The target is the epsilon subunit of bacterial F0F1 ATP synthase, the enzyme that makes ATP using an ion gradient. The binding site spans several strands, neighboring loops and a short helical turn near the target's C-terminal tail.

Target sequence: MSHAKAANLHLTFSTPAGSVFDDRVEAVFCKALDGHMALYKGHAPLLSVLSKGLLRLMLPGKDEPVIYETHEGILSVRPHKVKIFSTHAVLFDEDTVTDPHPSTYVW

The binder is a nanobody, numbered sequentially rather than by an antibody scheme. It starts as: QVQLVESGGGLVQPGGSLRLSCVDSRSIIGFYFLNWYRQAPGKERELVAALRLSGRTYYADSVKGRFTISRDNAKNTVYLQMRDLKPEDTAVYYCNLFDPILREPSPWGQGTQVTVSS

Predicted structure:
């Protein structure tokens, strides 16, 4: 019980189409107006513009992140709560991205 | 400006191990595809290992089973763990961050020399 509470940061993430994510996270990585941010429990209050880019969610007890590609939006941060609204979001498909150099890549 | 700093290279005997590190104080590595390249004298730079955002990895056939790429988001550091080193692994090793949104690689750093001599 106390371990789960200590790990808790809650993210609510929505678009005009509805709720995209609403659960506990260990961390939120996003791009704000001033650059990339990593948000953990205890982050000071912040209201900023979410920039177009990747939104990466580190989930409790999991090594694999959940990654969205987002448009612009609003980022609201409190010590135990992050709220994100973006005008559009999709799961990021890294297989659509070709790294420029070797023909020997198997992706 | 983005400036990658590779470290952890050195002189090692065949069969030995090294762990290379790569850090960039201005970038958050969790937003990038992560790559290790190497370049031996007189040869072209070749991809050795890659780590995608999903955690999926790639290794060149010559190093598969011996090298492991990883990252530590808390330390904002990329690693290449090299085991069972061979003379043909002698090269300058470079890390590189590839931005999958902008489709752009980072500038090259100076690299770190690995020398495997019997």
């Amino acid at each position: 019980m106390s371990h789960a509470k200590a790990a808790n940061l809650h993210l609510t993430f929505s678009t005009p189409a509805g709720s995209v994510f609403d659960d506990r996270v260990e961390a939120v990585f996003c791009k704000a107006l001033d650059g990339h941010m990593a948000l953990y429990k205890g982050h000071a209050p912040l209201l900023s513009v979410l920039s177009k880019g990747l939104l990466r969610l580190m989930l409790p007890g999991k090594d694999e992140p959940v990654i969205y590609e987002t448009h612009e939006g609003i980022l609201s941060v409190r010590p135990h709560k992050v709220k994100i609204f973006s005008t559009h979001a999709v799961l990021f498909d890294e297989d659509t991205v070709t790294d420029p150099h070797p023909s020997t890549y198997v992706w | 400006q983005v400036q990658l700093v590779e470290s952890g290279g050195g002189l090692v005997q065949p069969g030995g191990s090294l762990r290379l590190s790569c850090v960039d104080s201005r970038s958050i590595i969790g937003f990038y595809f992560l790559n290790w390249y190497r370049q031996a004298p007189g040869k072209e730079r070749e991809l050795v290992a890659a780590l995608r955002l999903s955690g999926r990895t790639y290794y060149a056939d010559s190093v598969k089973g011996r090298f492991t790429i990883s990252r530590d988001n808390a330390k904002n550091t990329v690693y290449l763990q090299m085991r069972d080193l061979k003379p043909e692994d002698t090269a300058v090793y470079y890390c590189n961050l590839f931005d999958p949104i902008l489709r752009e690689p980072s500038p090259w750093g100076q690299g770190t020399q690995v020398t495997v001599s019997s």

Every structure and binding effect here is computed, not measured. Each variant is built on, and compared with, the best design so far.

Q: Binder Tyr32 in CDR1 grazes target His36, and Leu53 in CDR2 packs on target Ile67 and Phe92, with a backbone hydrogen bond to Glu94. Do p.Tyr32Phe and p.Leu53Asp make a better or a worse binder?

A: A worse one, by prediction. No reliable pose emerges, but a charged aspartate probably suits that greasy patch poorly.

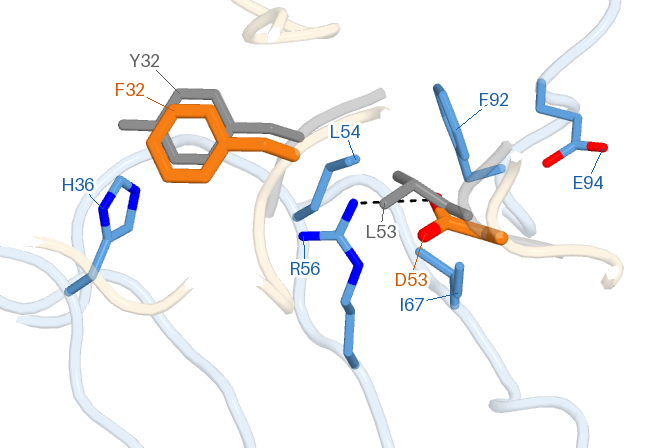
Changes p.Leu53Asp and p.Tyr32Phe near target His36, Ile67, Phe92 and Glu94, with old side chains gray, new ones orange and target residues blue. Only one of the repeated predictions is pictured each time, with dashes for its possible hydrogen bonds; a bond that most other predictions lack is treated as absent in the text.

Q: Binder Phe33 in CDR1 rests on target Glu94 and Val97. What happens to binding with p.Phe33Leu plus p.Tyr32Ser, beside target His36?

A: Predicted binding drops sharply. The binder cannot be placed with confidence; losing two neighboring rings may remove packing or loop support.

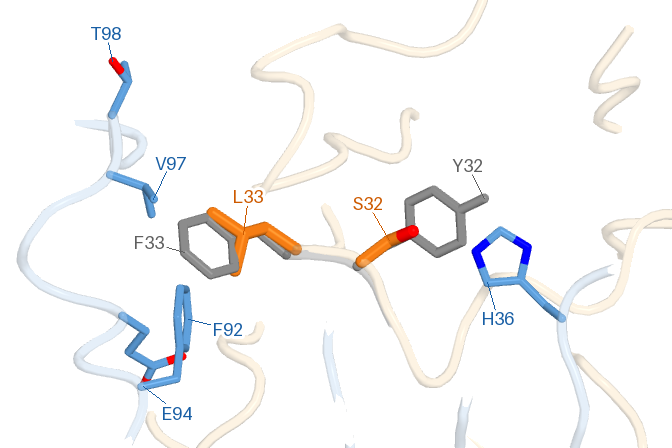
Changes p.Phe33Leu and p.Tyr32Ser near target His36, Glu94 and Val97.

Q: Binder Phe31 in CDR1 touches target Phe29, Cys30, His36 and Leu54, and Pro100 in CDR3 touches target Phe92 and Val97. Are p.Phe31Tyr and p.Pro100Arg harmful or helpful?

A: Very harmful in the prediction, with no dependable pose. One suspect is the long, charged arginine replacing a compact, rigid residue on a hydrophobic surface.

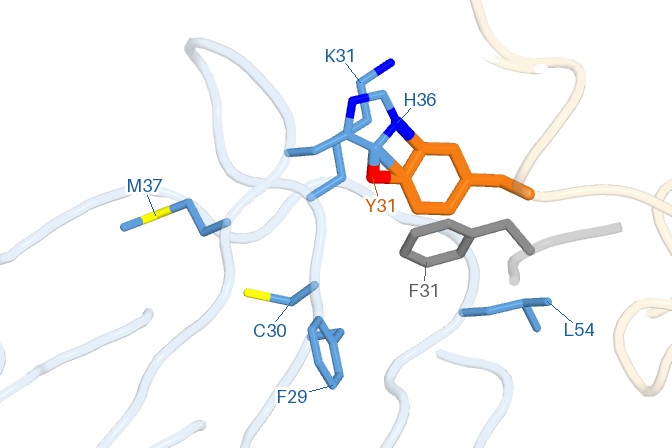
Change p.Phe31Tyr near target Phe29, Cys30, His36 and Leu54.

Q: Binder Arg103 in CDR3 leans on target Val97. Is p.Arg103Ile, together with p.Tyr32Pro near target His36, a gain or a loss?

A: A predicted loss. The pose is too uncertain to explain it, though proline could distort CDR1.

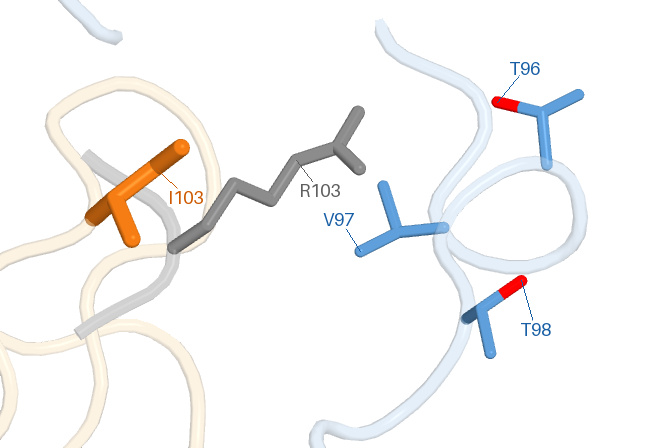
Change p.Arg103Ile near target Thr96, Val97 and Thr98.

Q: Binder Ala50 and Tyr58, in CDR2, both touch target Trp107. Do p.Ala50Arg and p.Tyr58Trp improve binding?

A: No, predicted binding stays about the same. Arg50 forms a salt bridge with target Asp99, Trp58 makes no lasting contact, and target Trp107 shifts onto the binder's framework. Gains and losses may cancel, and neither change is kept.

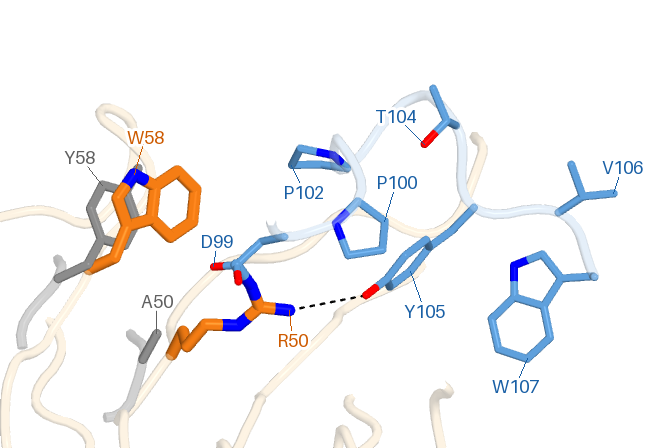
Changes p.Ala50Arg and p.Tyr58Trp near target Asp99, Tyr105 and Trp107.

Q: Binder Ile28 in CDR1 packs on target Phe29, His36 and Met37, while binder Arg56 in CDR2 pairs with target Asp95. Is the binder better or worse with p.Ile28Asp and p.Arg56Lys?

A: Much better, by prediction, and both changes carry forward. Asp28 still touches His36 and forms a salt bridge with target Arg56, while Lys56 keeps the Asp95 pairing. Binder Tyr32 settles onto His36, though CDR2 loses Trp107. An acid near the target's arginine plausibly helps, but neither change is tested alone.

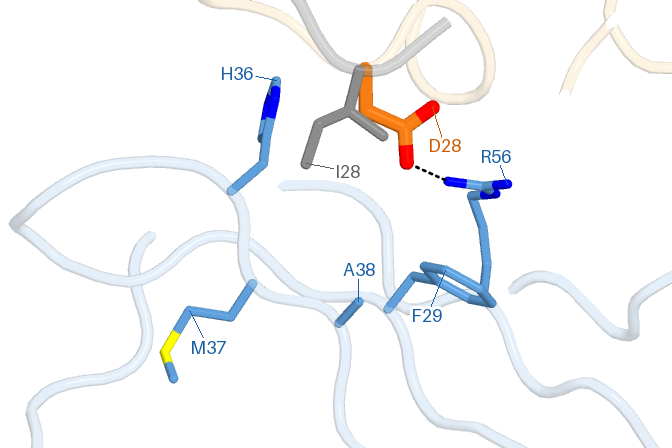
Change p.Ile28Asp near target Phe29, His36, Met37 and Arg56.

Q: Binder Gly30 in CDR1 brushes target Arg56, binder Lys56 pairs with target Asp95, and Ile101 in CDR3 lies on target Lys52, Gly53, Leu54 and Glu69. How does binding respond to p.Gly30Asp, p.Lys56Arg and p.Ile101Phe?

A: It is predicted to rise, and all three are kept. Asp30 takes over the salt bridge to target Arg56 from Asp28 and adds a backbone hydrogen bond. The restored binder Arg56 reaches both Glu64 and Asp95, and Phe101 covers the same residues as isoleucine, perhaps more fully. Any of these may contribute.

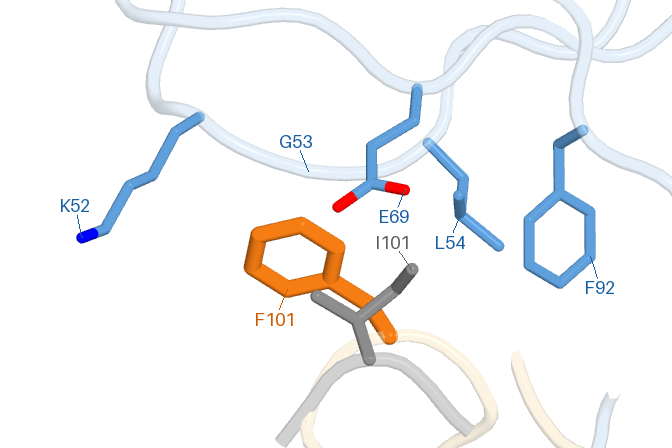
Change p.Ile101Phe near target Lys52, Gly53, Leu54 and Glu69.

Q: Binder Asp30 holds target Arg56, and Phe31 now sits on target Phe29, His36 and Met37. Do p.Asp30Ala and p.Phe31Leu harm or help the complex?

A: They are predicted to harm it badly. Ala30 hardly reaches target Arg56, and Leu31 touches that arginine and His36 but leaves Phe29 and Met37. Asp28 resumes its salt bridge, apparently too little to offset the lost ring and hydrogen bond.

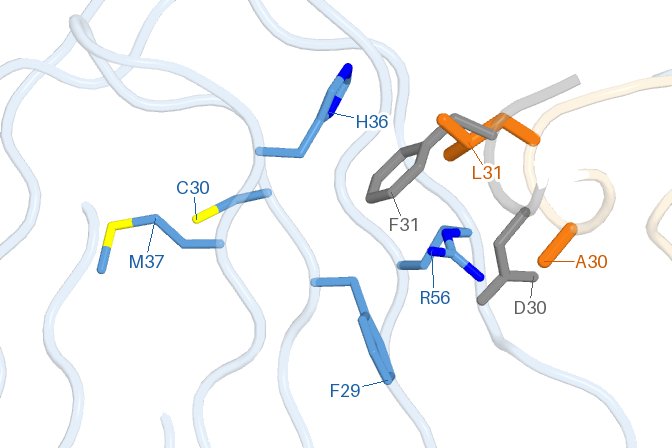
Changes p.Phe31Leu and p.Asp30Ala near target Phe29, His36, Met37 and Arg56.

Q: Alongside those same two positions, binder Phe33 packs on target Glu94 and Val97. Do p.Asp30Lys, p.Phe31Thr and p.Phe33Tyr amount to a gain or a loss?

A: A large predicted loss, leaving no trustworthy pose. Lysine would bring a like charge toward target Arg56 and threonine offers little packing surface, but the blame cannot be divided.

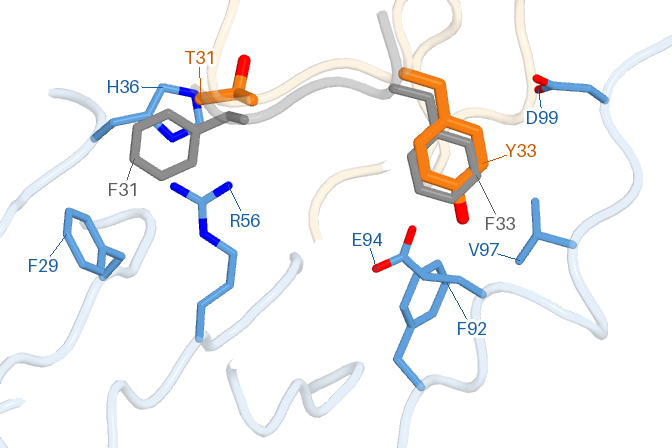
Changes p.Phe31Thr and p.Phe33Tyr near target Phe29, His36, Glu94 and Val97.

Q: Binder Ser54 in CDR2 touches target Glu64 and hydrogen-bonds to Glu94 through both side chain and backbone. Phe31 and Phe101 cover the target's Phe29 and Leu54 patches, respectively. Do p.Phe31Leu, p.Ser54Tyr and p.Phe101Asn strengthen binding?

A: No, predicted binding is far worse. Leu31 keeps Phe29 and His36 but loses Met37, and Asn101 retains only Gly53. Tyr54 spreads over Pro65, Ile67 and Phe92 but gives up the side-chain bond to Glu94. The added packing evidently fails to cover these losses.

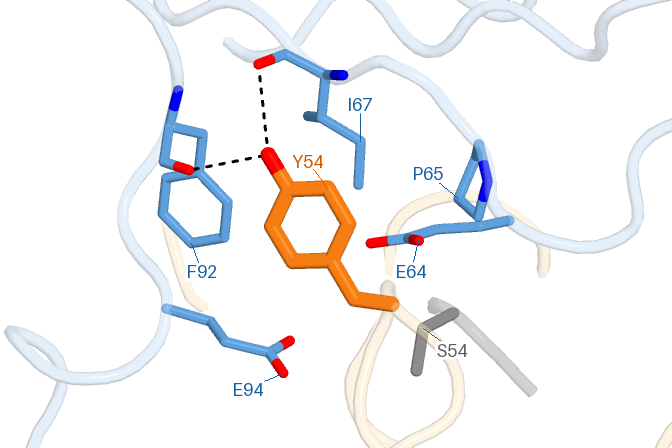
Change p.Ser54Tyr near target Pro65, Ile67, Phe92 and Glu94.

Q: Binder Leu34 in CDR1 has no lasting target contact, and Phe98 in CDR3 rests on target Val97 and Pro100. Do p.Leu34Asn and p.Phe98Ile give a better or a worse binder?

A: A better one, as computed, and both carry forward. Ile98 packs on target Pro100 and His101, while framework Tyr37 gains contact with Asp99 and a hydrogen bond to His101. The smaller side chain may let the tail settle closer. Asn34 stays clear of the target, so any effect it has is presumably indirect.

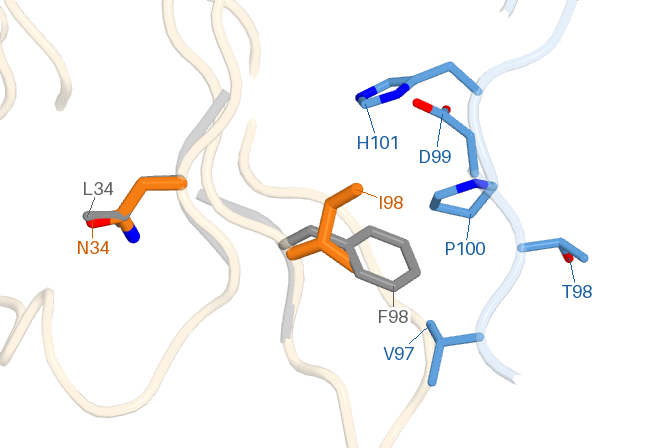
Changes p.Phe98Ile and p.Leu34Asn near target Val97, Asp99, Pro100 and His101.

Q: Binder Phe31 still lies on target Phe29, His36 and Met37, and Ser54 bonds to target Glu94. What happens with p.Phe31Tyr and p.Ser54Tyr?

A: Predicted binding goes down. Tyr31 hydrogen-bonds to the backbone of target Leu54 but leaves Phe29 and Met37. Tyr54 again trades the side-chain bond to Glu94 for packing, and binder Tyr37 loses its bond to His101. The bulkier residues may shift the binder's seating.

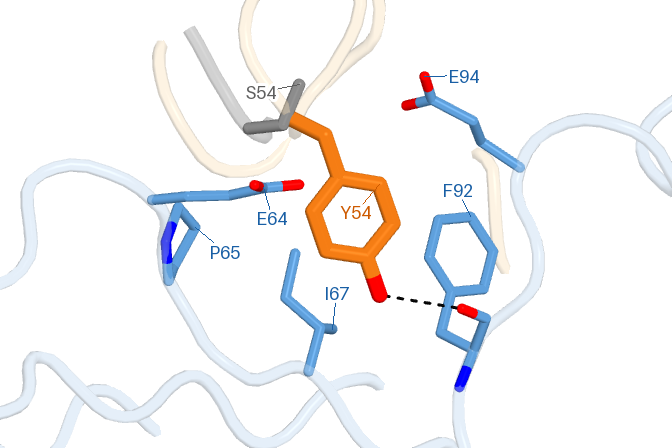
Change p.Ser54Tyr near target Glu64, Pro65, Ile67, Phe92 and Glu94.

Q: Binder Leu53 packs on target Ile67, and both it and Ser54 hydrogen-bond to target Glu94. Are p.Leu53Met and p.Ser54Ala harmful or helpful?

A: Harmful, in the prediction. Met53 keeps its backbone bond but moves from Ile67 to target Leu54 and Arg56. Ala54 touches only Pro65. Losing both of serine's bonds to Glu94 is a likely cost.

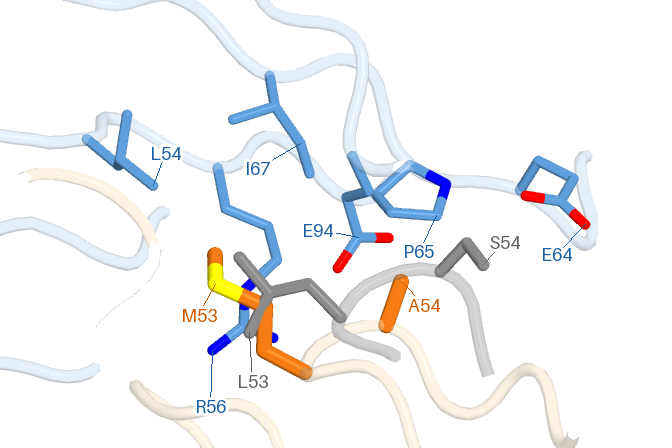
Changes p.Leu53Met and p.Ser54Ala near target Leu54, Arg56, Pro65, Ile67 and Glu94.

Q: Binder Ser54 sits by target Glu64 and Glu94, and binder Pro100 now packs on target Leu54 and Phe92. Are p.Ser54Asp and p.Pro100Phe a gain or a loss?

A: A heavy predicted loss, without a credible pose. Aspartate would face two acids, and phenylalanine may crowd the proline's site or loosen CDR3.

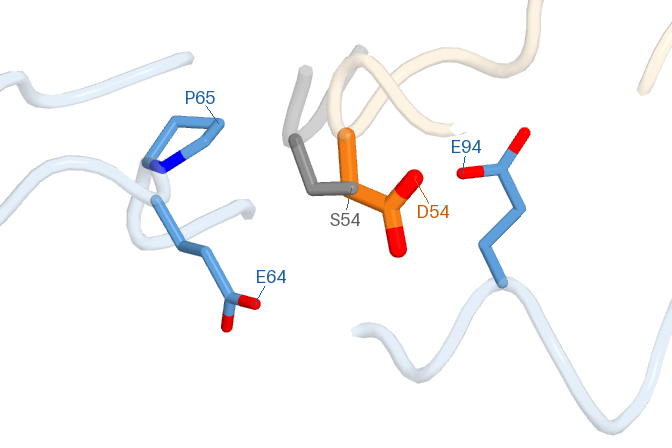
Change p.Ser54Asp near target Glu64, Pro65 and Glu94.

Q: Binder Leu53 contacts target Ile67 and Glu94, while Tyr58 only skims target Asp95. Do p.Leu53Tyr and p.Tyr58Glu make binding stronger?

A: No, it is predicted to weaken. Tyr53 keeps leucine's contacts and adds target Leu54 and Arg56, but Glu58 lies close to Asp95. Repulsion between those acids may outweigh the extra packing.

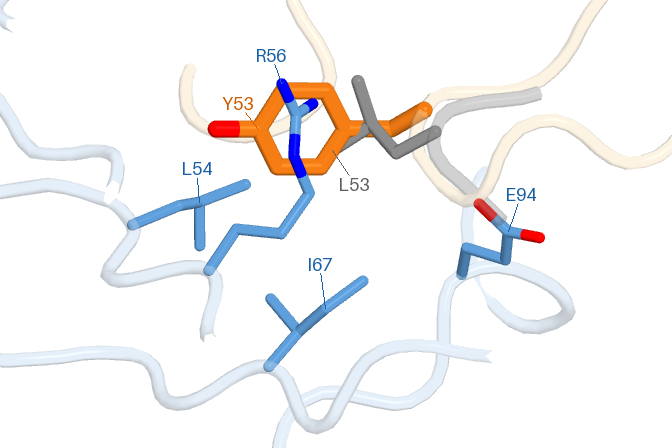
Change p.Leu53Tyr near target Leu54, Arg56, Ile67 and Glu94.

Q: Binder Asp30 now holds target Arg56 by a backbone hydrogen bond, and Phe31 covers target Phe29, His36 and Met37. Is the binder better or worse with p.Asp30His and p.Phe31Tyr?

A: Neither; it is predicted to stay comparable, and the changes are not kept. His30 retains the backbone bond, adds another hydrogen bond to that arginine and touches Phe29. Tyr31 packs on Phe29 and His36 and bonds to the Met37 backbone. This suggests that position 30 need not be acidic and that position 31 can accept another ring.

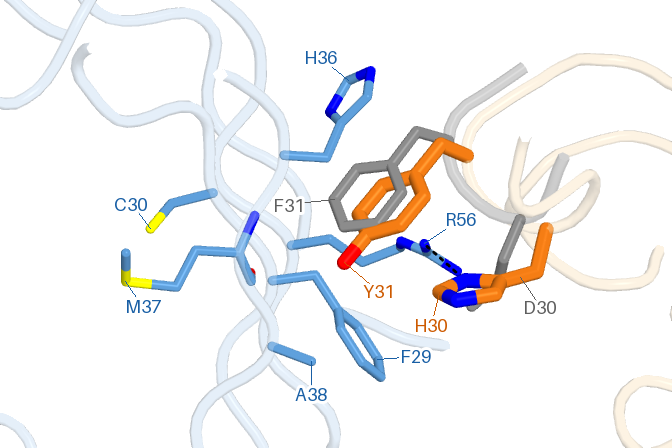
Changes p.Phe31Tyr and p.Asp30His near target Phe29, His36, Met37 and Arg56.

Q: Binder Tyr32 packs on target His36, Tyr58 grazes target Asp95, and Phe101 covers target Lys52, Gly53, Leu54 and Glu69. What happens to binding with p.Tyr32Asn, p.Tyr58Lys and p.Phe101Ile?

A: Predicted binding falls steeply. Asn32 lets go of the target, Lys58 merely brushes Asp99, and Ile101 loses Lys52. Binder Tyr37 also loses its bond to His101. Removing three rings probably costs packing in several places.

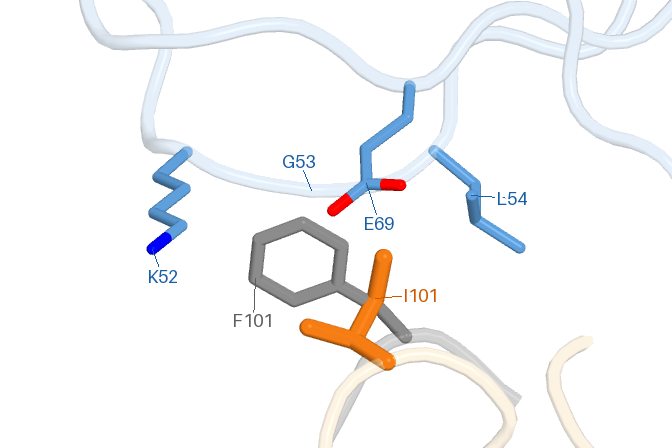
Change p.Phe101Ile near target Lys52, Gly53, Leu54 and Glu69.

The best design overall carries p.Ile28Asp, p.Gly30Asp, p.Leu34Asn, p.Phe98Ile and p.Ile101Phe. It is predicted to bind far better than the starting design, with a confidently modelled interface.

Final sequence: QVQLVESGGGLVQPGGSLRLSCVDSRSDIDFYFNNWYRQAPGKERELVAALRLSGRTYYADSVKGRFTISRDNAKNTVYLQMRDLKPEDTAVYYCNLIDPFLREPSPWGQGTQVTVSS

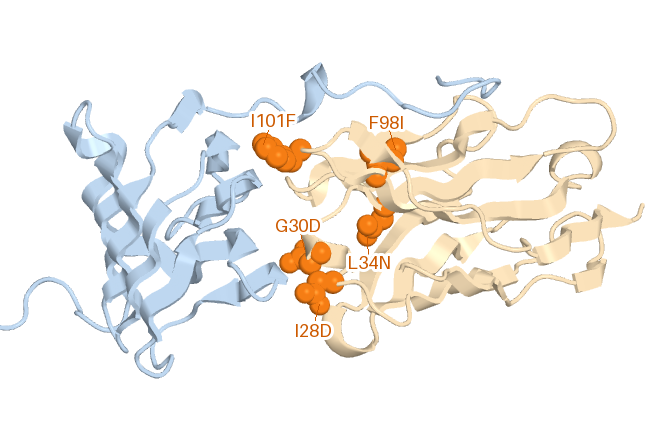
The final complex, with the target pale blue, the binder pale orange and side chains that differ from the start as orange spheres.

Because the changes come in groups, each preference is an inference. In CDR1, the predictions favor aspartate at 28, a hydrogen-bonding partner for target Arg56 at 30, and aromatic rings at 31 to 33 against target Phe29, His36, Met37 and Val97. In CDR2, they favor Leu53 on target Ile67, a small hydroxyl at 54 for Glu94, and a positive charge at 56 for Glu64 and Asp95. In CDR3, they favor Ile98 beside the target's tail, which framework Tyr37 also holds, compact Pro100 on target Leu54 and Phe92, and a broad hydrophobic ring at 101. They disfavor variants that strip rings from 31 to 33 or 101, replace Ser54 or Pro100, or put acids at 53, 54 or 58, near the target's acidic Glu94 and Asp95.